The nanobody covers a mostly helical patch on a type II toxin-antitoxin system RelE/ParE family toxin from Sphingobacteriaceae. Aromatic side chains lie between acidic residues and lysines, with a little strand and loop at the edge.

Target sequence: MAQRLIISSAAFDDFDRIIAFNNNRNHSEIYSKKIIKGLFDRFKKLAQNPRLGLRTSQANIYLLIWTDFYIYYKYTDQHSDIIIINVFHQKENI

Starting nanobody: QVQLVESGGGLVQSGDSLRLSCTASGRTIITLSLGWYRQAPGKRRELVADIDPMGYTNYADSVKGRFTISRDNTKDTVYLQMNSLKPEDTAVYYCNAQRLSRGEDYWGKGTQVTVSS

This is the structural model for those sequences.
Amino acid sequence: MAQRLIISSAAFDDFDRIIAFNNNRNHSEIYSKKIIKGLFDRFKKLAQNPRLGLRTSQANIYLLIWTDFYIYYKYTDQHSDIIIINVFHQKENI
Amino acid sequence: QVQLVESGGGLVQSGDSLRLSCTASGRTIITLSLGWYRQAPGKRRELVADIDPMGYTNYADSVKGRFTISRDNTKDTVYLQMNSLKPEDTAVYYCNAQRLSRGEDYWGKGTQVTVSS
């Protein structure tokens, strides 16, 4: 059975922030749309292989790095679901 | 504010094809789930097809195999390709864009599709 991928409300808020920052900086939506498409393509690959990410210090929370973006997700072998928790640009103070 | 504008409706014969378009303004659709609904005279509005931000689709049984929903995020547009049209497909077709976790639920004014036998 294929892994089900869920994007959290917080991750969608992160997308809004990433879109707004890049649209304002570039005076265009072209780059932010490319970023979000790239993130969604990585999420699809993650659904096919949940072990792509690095373990974090928090149980069942993993980090996938794509370009300059840190993708935090929750996954267990006991559940079919992958939950995208947050996405941050590496230059964001977290 | 956010507006959705449908186009591409019209009068066609049974077996024909039509392509509906819905273009958003005031907000990019890239984080929205998009859908097409229809309402025939005397009937409740029903879901025809939807597509989420990741591109996953869902279809009503009555249109499966004949209709295809797609999105073009660069143009902020959702499409409904309608093939092998039947008189039963006659309805006003409405575009919907939503992100319910943020209280966003947008509707177009609708476009008439009429399929004669």

All structures and binding effects here are computed estimates that experiments would have to confirm. Numbering runs sequentially along each chain, without an antibody scheme, and mutations are always in the binder. Each variant is built on and compared with the reference, the best design so far. Its mutations carry forward only if it becomes the new reference.

## R99D in CDR3

The binder's Arg99 rests against the target's Phe12 and forms salt bridges with its Asp13 and Asp16. Is the predicted effect of R99D on affinity enhancing, neutral or detrimental?

Strongly detrimental. No reliable binding arrangement emerges, probably because aspartate brings negative charge to an already acidic patch.

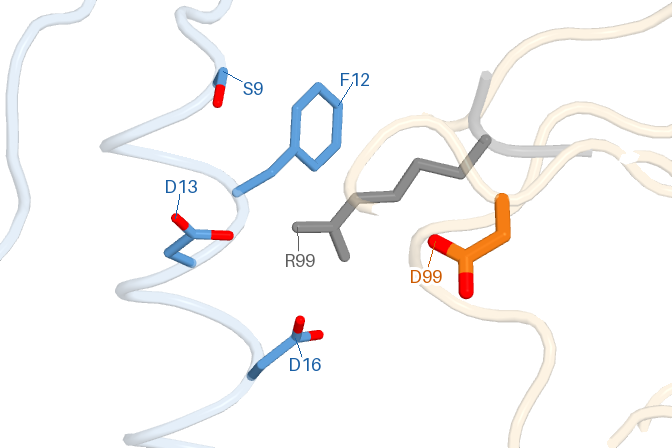
R99D is overlaid on the earlier pose near the target's Phe12, Asp13 and Asp16, with the old side chain gray, the new one orange and target residues blue. The close-ups each come from a single predicted structure, whose polar contacts are dashed; the text goes by what most predictions agree on, which may be fewer bonds.

## G55E and R99Q

The binder's Gly55, in CDR2, has no lasting target contact, while Arg99 meets the target's Phe12, Asp13 and Asp16. Should we expect G55E with R99Q to boost binding?

Yes, a boost is predicted, and this variant becomes the reference. Gln99 stays on Phe12 without the salt bridges, and the binder's Arg102 joins it there. Glu55 only grazes the target's Lys37, though their opposite charges may help. Neither mutation can be credited alone.

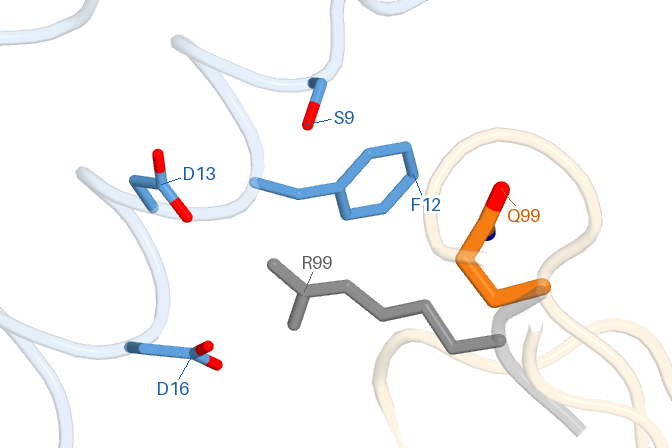
R99Q is shown with the target's Ser9, Phe12, Asp13 and Asp16.

## M54L in CDR2

The binder's Met54 lies against the target's Phe40, Phe43 and Lys44, with a backbone hydrogen bond to Lys44. With M54L, does the binder become less sticky?

Yes, it is predicted to be less sticky. Leu54 reaches the target's Leu5 and Ile7 and keeps Phe40 and Lys44, but loses Phe43 and the hydrogen bond. In this setting, the branched side chain may seat the loop less well than flexible methionine.

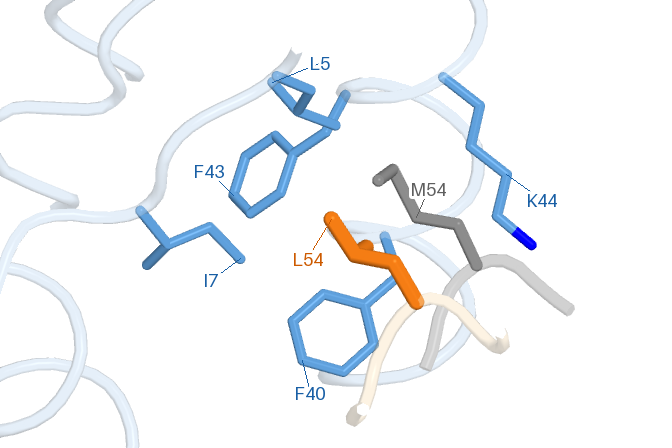
M54L is shown among the target's Leu5, Ile7, Phe40, Phe43 and Lys44.

## S33T, M54L and Y56N

In the binder, Ser33 of CDR1 makes no steady contact, Met54 meets the target's Phe40, Phe43 and Lys44, and Tyr56 leans on Lys44. Does binding drop with S33T, M54L and Y56N?

Yes, modelled binding drops. Leu54 touches the target's Leu5, Ile7 and Phe40, while Thr33 and Asn56 find no partner. Losing hold of Lys44 from both CDR2 positions may outweigh a new salt bridge between the binder's Arg27 and the target's Asp16.

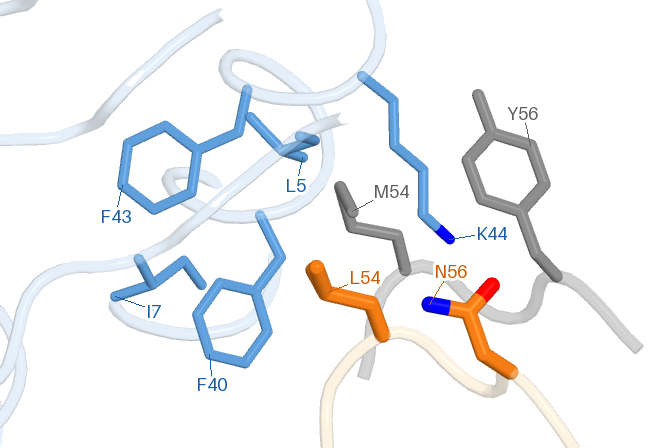
M54L and Y56N are shown with the target's Leu5, Ile7, Phe40, Phe43 and Lys44.

## S101H in CDR3

The binder's Ser101 just brushes the target's Ile7, Ser9 and Phe12. Is the binder worse than the reference after S101H?

Yes, it is predicted to bind far worse. His101 does press against Ser9 and Phe12, so the contacts alone do not explain the loss. A ring may be too bulky this close to the target.

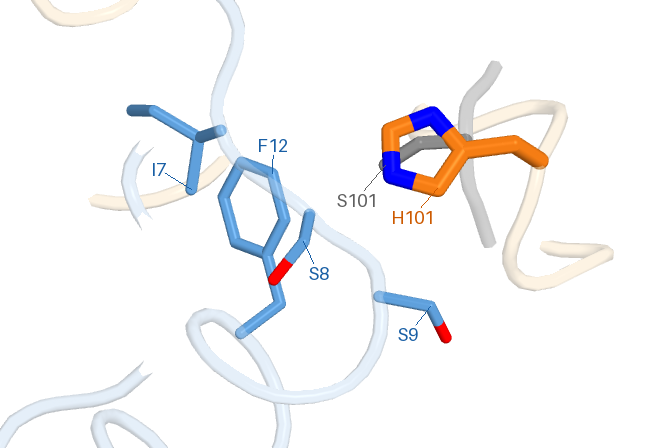
S101H is shown beside the target's Ile7, Ser8, Ser9 and Phe12.

## T31M, P53W and Y56E

The binder's Thr31, in CDR1, sits against the target's Phe12 and Phe15, Pro53 against its Phe40, and Tyr56 against its Lys44. How do T31M, P53W and Y56E affect recognition?

Predicted recognition suffers badly. Met31 adds Phe40 to its contacts, Trp53 spreads over the target's Leu5, Phe40 and Phe43, and Glu56 has no steady partner. The binder's Met54 loses Phe40 and Phe43, suggesting that the larger side chains crowd out existing packing.

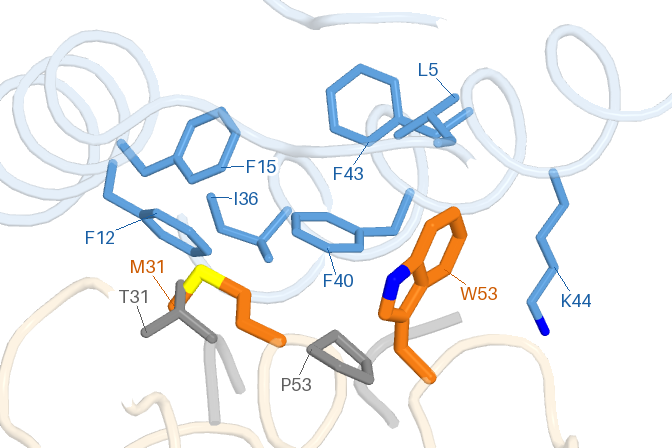
T31M and P53W are shown near the target's Phe12, Phe15, Phe40 and Phe43.

## L32Y, M54E and Q99R

The binder's Leu32 has no regular target contact, Met54 meets the target's Phe40, Phe43 and Lys44, and Gln99 touches its Phe12. Are L32Y, M54E and Q99R together enhancing, neutral or detrimental?

Enhancing, by prediction, and all three enter the new reference. Arg99 keeps Phe12 and pairs with the target's Asp16, which the binder's Arg102 gives up. Glu54 lies against the target's Leu5 and Phe40 and retains the backbone bond to Lys44. Tyr32 makes no steady contact.

Elsewhere, the binder's Thr28 reaches the target's Ile19, and Ser101 settles against its Ser8 and hydrogen-bonds to the backbone of Ile7. Better seating of the loops may explain the gain, but no mutation is isolated.

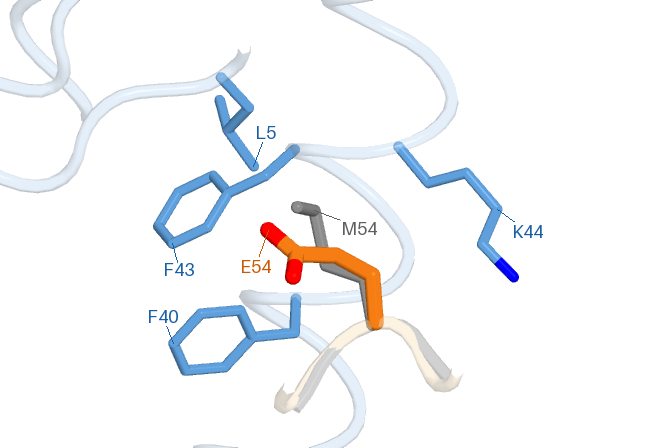
M54E is shown with the target's Leu5, Phe40, Phe43 and Lys44.

## R99L in CDR3

The restored Arg99 touches the target's Phe12 and forms a salt bridge with its Asp16. Should we expect R99L to boost binding?

No, expect a steep decline, with no dependable pose. Leucine could suit an aromatic neighbour, but unlike arginine or glutamine it offers nothing polar to the acidic surroundings, which may be the problem.

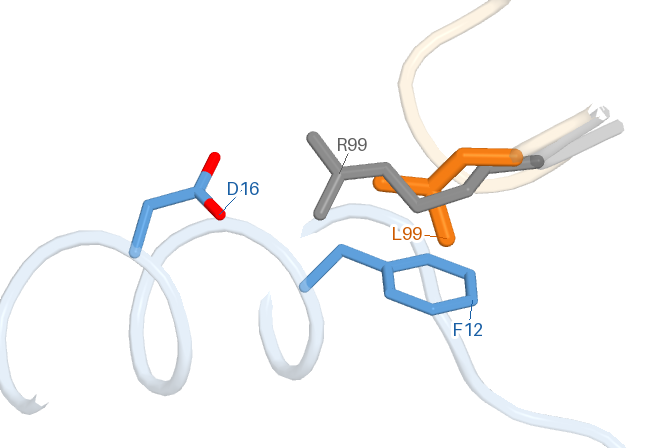
R99L is overlaid on the earlier pose beside the target's Phe12 and Asp16.

## Y56M in CDR2

The binder's Tyr56 rests on the target's Lys44. Does Y56M make the binder less sticky?

No, it is predicted to be about equally sticky, and the reference keeps tyrosine. Met56 only skims Lys44, which suggests that the ring's contact contributes little.

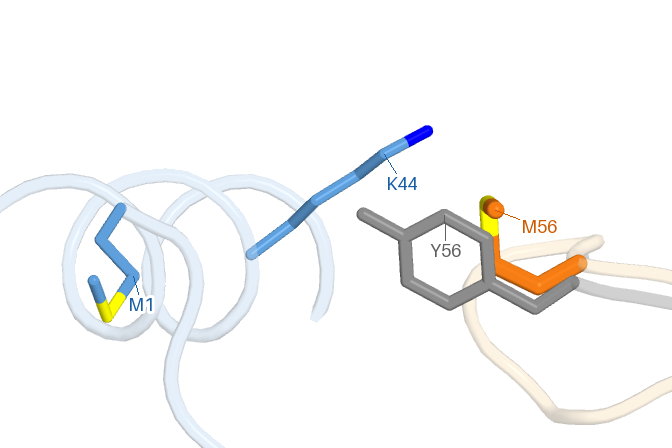
Y56M is shown near the target's Met1 and Lys44.

## E54L in CDR2

The binder's Glu54 touches the target's Leu5 and Phe40 and has a backbone hydrogen bond to its Lys44. Does binding drop with E54L?

No, computed binding climbs, and this variant becomes the reference. Leu54 nestles against Phe40 and Lys44, and a hydrocarbon side chain probably suits this greasy spot better than a carboxylate. Leucine lost to methionine earlier, but here it replaces glutamate, the binder carries Tyr32 and Arg99, and the backbone bond survives.

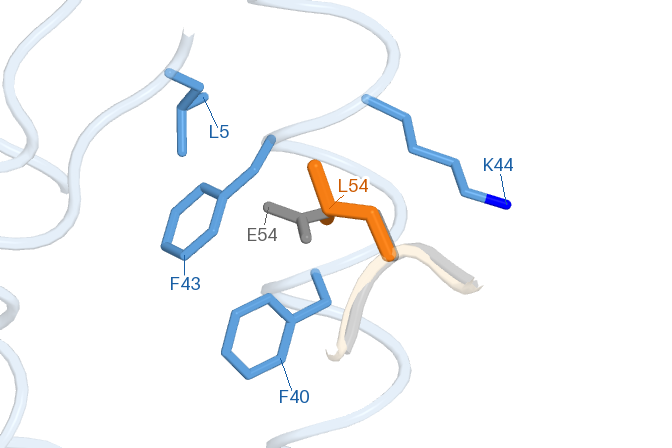
E54L is shown with the target's Leu5, Phe40, Phe43 and Lys44.

## T31E, R99K and S101T

The binder's Thr31 now meets the target's Phe12, Phe15 and Phe40, and Arg99 its Phe12 and Asp16. Ser101 touches the target's Ser8 and hydrogen-bonds to the backbone of Ile7 and Ser9. Is the binder worse after T31E, R99K and S101T?

Yes, much worse in the prediction. Glu31 leaves Phe12 and sits near the like charge of Asp16, Lys99 makes no salt bridge, and Thr101 loses the bond to Ser9. Repulsion and weakened polar contacts could both contribute.

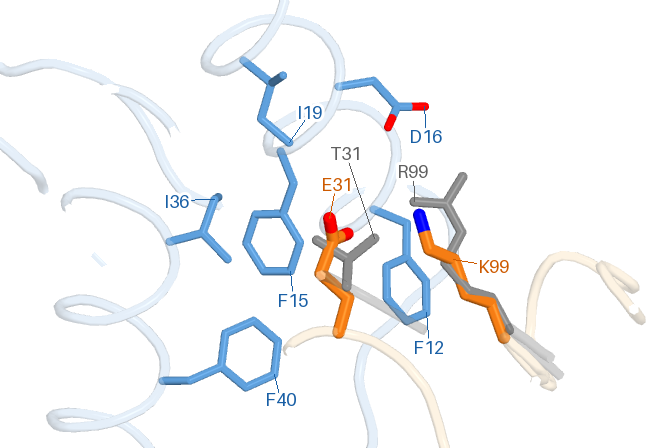
T31E and R99K are shown near the target's Phe12, Phe15, Asp16 and Phe40.

## Y32L, S33T and Q98R

The binder's Tyr32 and Ser33 in CDR1 and Gln98 in CDR3 have no steady target contacts. What do Y32L, S33T and Q98R do to recognition?

Modelled recognition suffers greatly, although the new residues make no steady contacts either. The binder's Thr31 loses the target's Phe40, and Ser101 loses Ser8 and the bond to Ile7. The effect is probably indirect, through the shape of the loops.

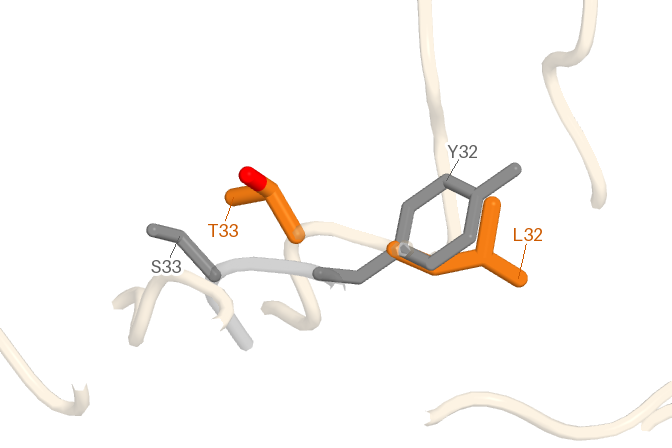
Y32L and S33T are shown, with no target residue close enough to draw.

## I30T and T31P

In CDR1, Ile30 lies against the target's Lys33 and Ile36, and Thr31 against its Phe12, Phe15 and Phe40. Are I30T and T31P together enhancing, neutral or detrimental?

The prediction is sharply detrimental, and no trustworthy pose is found. Threonine offers less hydrophobic surface than isoleucine, and proline constrains the backbone, so either could unsettle the loop.

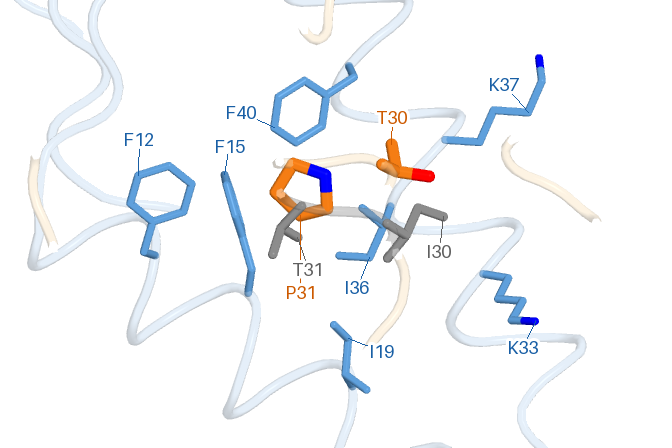
I30T and T31P are shown near the target's Phe12, Phe15, Lys33, Ile36 and Phe40.

## T31F and R99S

The binder's Thr31 touches the target's Phe12, Phe15 and Phe40, while Arg99 meets its Phe12 and Asp16. Should we expect a boost from T31F with R99S?

No, expect a large decline. Phe31 keeps those aromatic neighbours and adds the target's Ile36, while Ser99 keeps Phe12 without the salt bridge. The binder shifts, with Thr28 leaving the target's Ile19 and Leu54 leaving Phe40. The ring may fit only by displacing the rest of the interface.

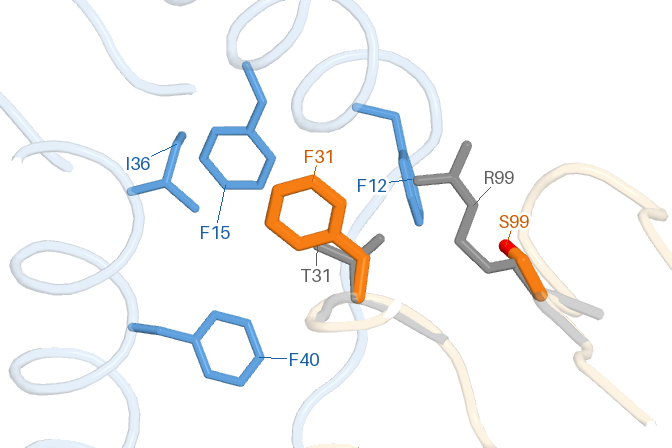
T31F and R99S are shown near the target's Phe12, Phe15, Ile36 and Phe40, with the old binder overlaid on the new pose.

## T31R and L54F

The binder's Thr31 sits among the target's Phe12, Phe15 and Phe40, and Leu54 meets its Phe40 and Lys44. With T31R and L54F, is the binder less sticky?

Yes, it is predicted to be far less sticky, with no convincing pose. Both mutations add bulk around Phe40, and arginine also brings charge into an aromatic cluster. Either could be responsible.

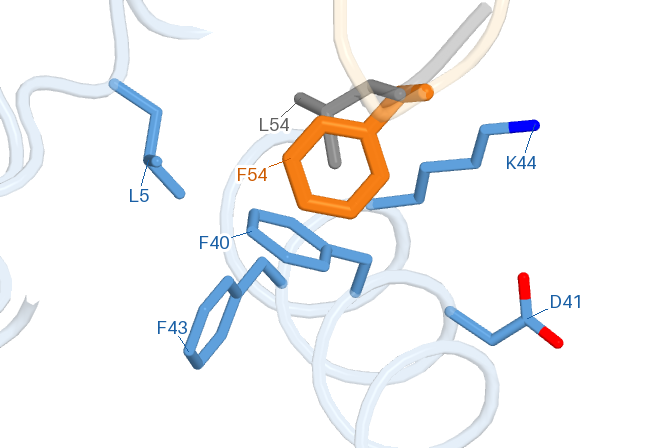
L54F is overlaid on the earlier pose near the target's Leu5, Phe40, Phe43 and Lys44.

## T31F in CDR1

Here only Thr31 changes, at its contact with the target's Phe12, Phe15 and Phe40. Does binding drop with T31F alone?

Yes, computed binding falls steeply, and the pose becomes uncertain. The mutation is therefore damaging even without R99S. Aromatic chemistry should suit these neighbours, so limited room is the likelier cause.

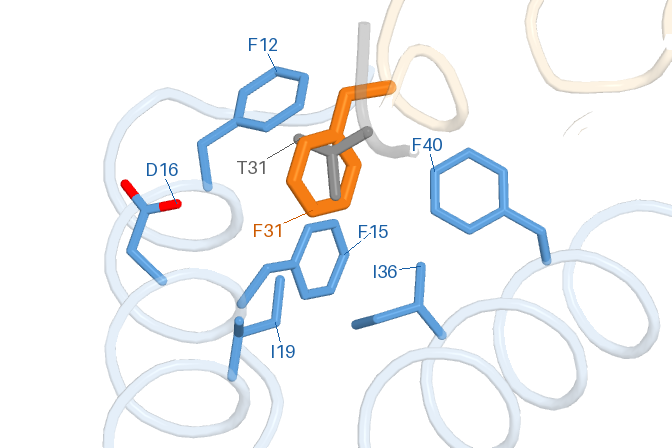
T31F is shown among the target's Phe12, Phe15, Ile36 and Phe40.

## T28S, S101G and R102P

The binder's Thr28 touches the target's Ile19, and Ser101 holds its Ile7 to Ser9 stretch. Arg102 lies against the target's Ser9 and Phe12 and pairs with its Asp13. Is the binder worse after T28S, S101G and R102P?

Yes, it is expected to bind far worse. Ser28 merely grazes the target's Lys33, Gly101 only brushes Ser9, and Pro102 has no lasting contact. The binder's Glu104 also comes near the like charge of the target's Asp16. Losing CDR3's hydrogen bonds and salt bridge to Asp13 probably accounts for much of the cost.

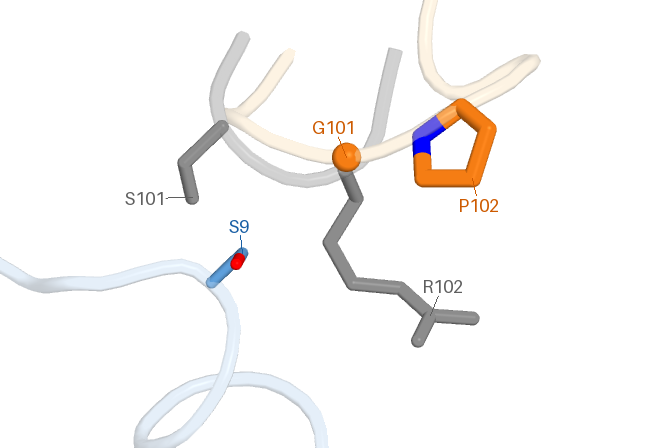
S101G and R102P are shown near the target's Ser9, with the old binder overlaid on the new pose.

## T31H and R102P

The binder's Thr31 meets the target's Phe12, Phe15 and Phe40, and Arg102 its Ser9, Phe12 and Asp13. How do T31H and R102P affect recognition?

Predicted recognition suffers severely, and no reliable pose remains. Histidine may crowd the aromatic cluster, while proline cannot form a salt bridge and may distort CDR3. Their shares cannot be separated.

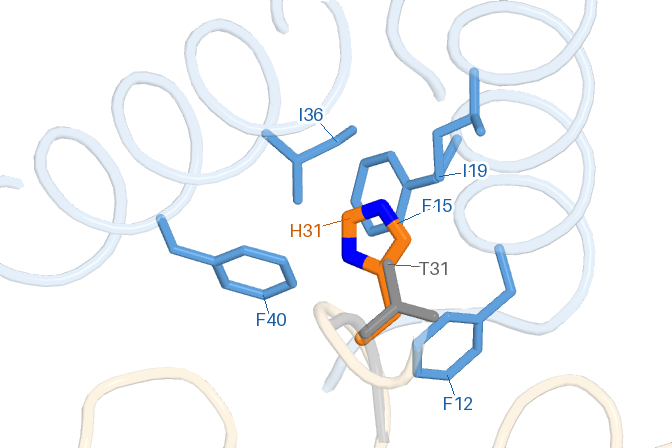
T31H is overlaid on the earlier pose near the target's Phe12, Phe15 and Phe40.

## What this target wants

The best design is the E54L variant, which differs from the start by L32Y, M54L and G55E. It is predicted to bind far better than the starting nanobody, with a confidently modelled interface.

Final nanobody: QVQLVESGGGLVQSGDSLRLSCTASGRTIITYSLGWYRQAPGKRRELVADIDPLEYTNYADSVKGRFTISRDNTKDTVYLQMNSLKPEDTAVYYCNAQRLSRGEDYWGKGTQVTVSS

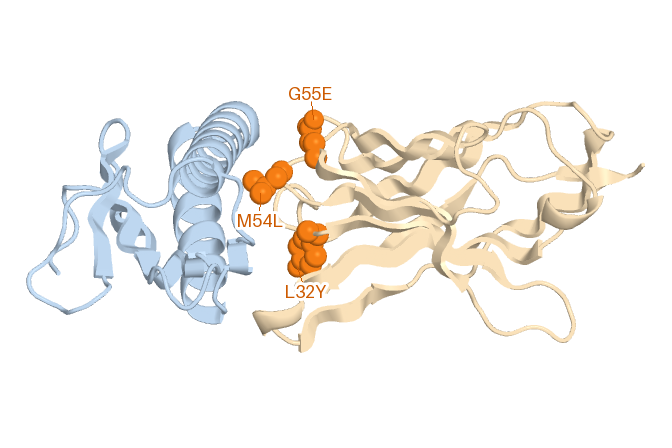
The final complex is shown with the target pale blue, the binder pale orange and the side chains that differ from the start as orange spheres.

The predictions favor compact packing on the target's Phe12, Phe15 and Phe40. The binder's Thr31 touches all of them, and every variant replacing it fares far worse, although only phenylalanine is tried alone. Thr28, Ile30 and Pro53 extend the packing, while framework residues Asn73 and Asp76 hold the target's Lys33. At binder position 54, the favored arrangement is a hydrophobic side chain on Phe40 with the backbone bond to Lys44 intact.

In CDR3, the predictions favor long polar side chains facing the acidic patch, with Arg99 pairing with the target's Asp16 and Arg102 with its Asp13. Glutamine is also workable at 99 in one background. A small Ser101 suits the target's backbone at Ile7 and Ser9. Position 56 tolerates methionine, and the separate contributions of Tyr32 and Glu55 remain unknown.

The predictions argue against bulk at binder positions 31 and 101, aspartate or leucine at 99, and, less directly, proline at 31 or 102. They also favor caution with loop residues that make no steady target contact, since these may position the ones that do.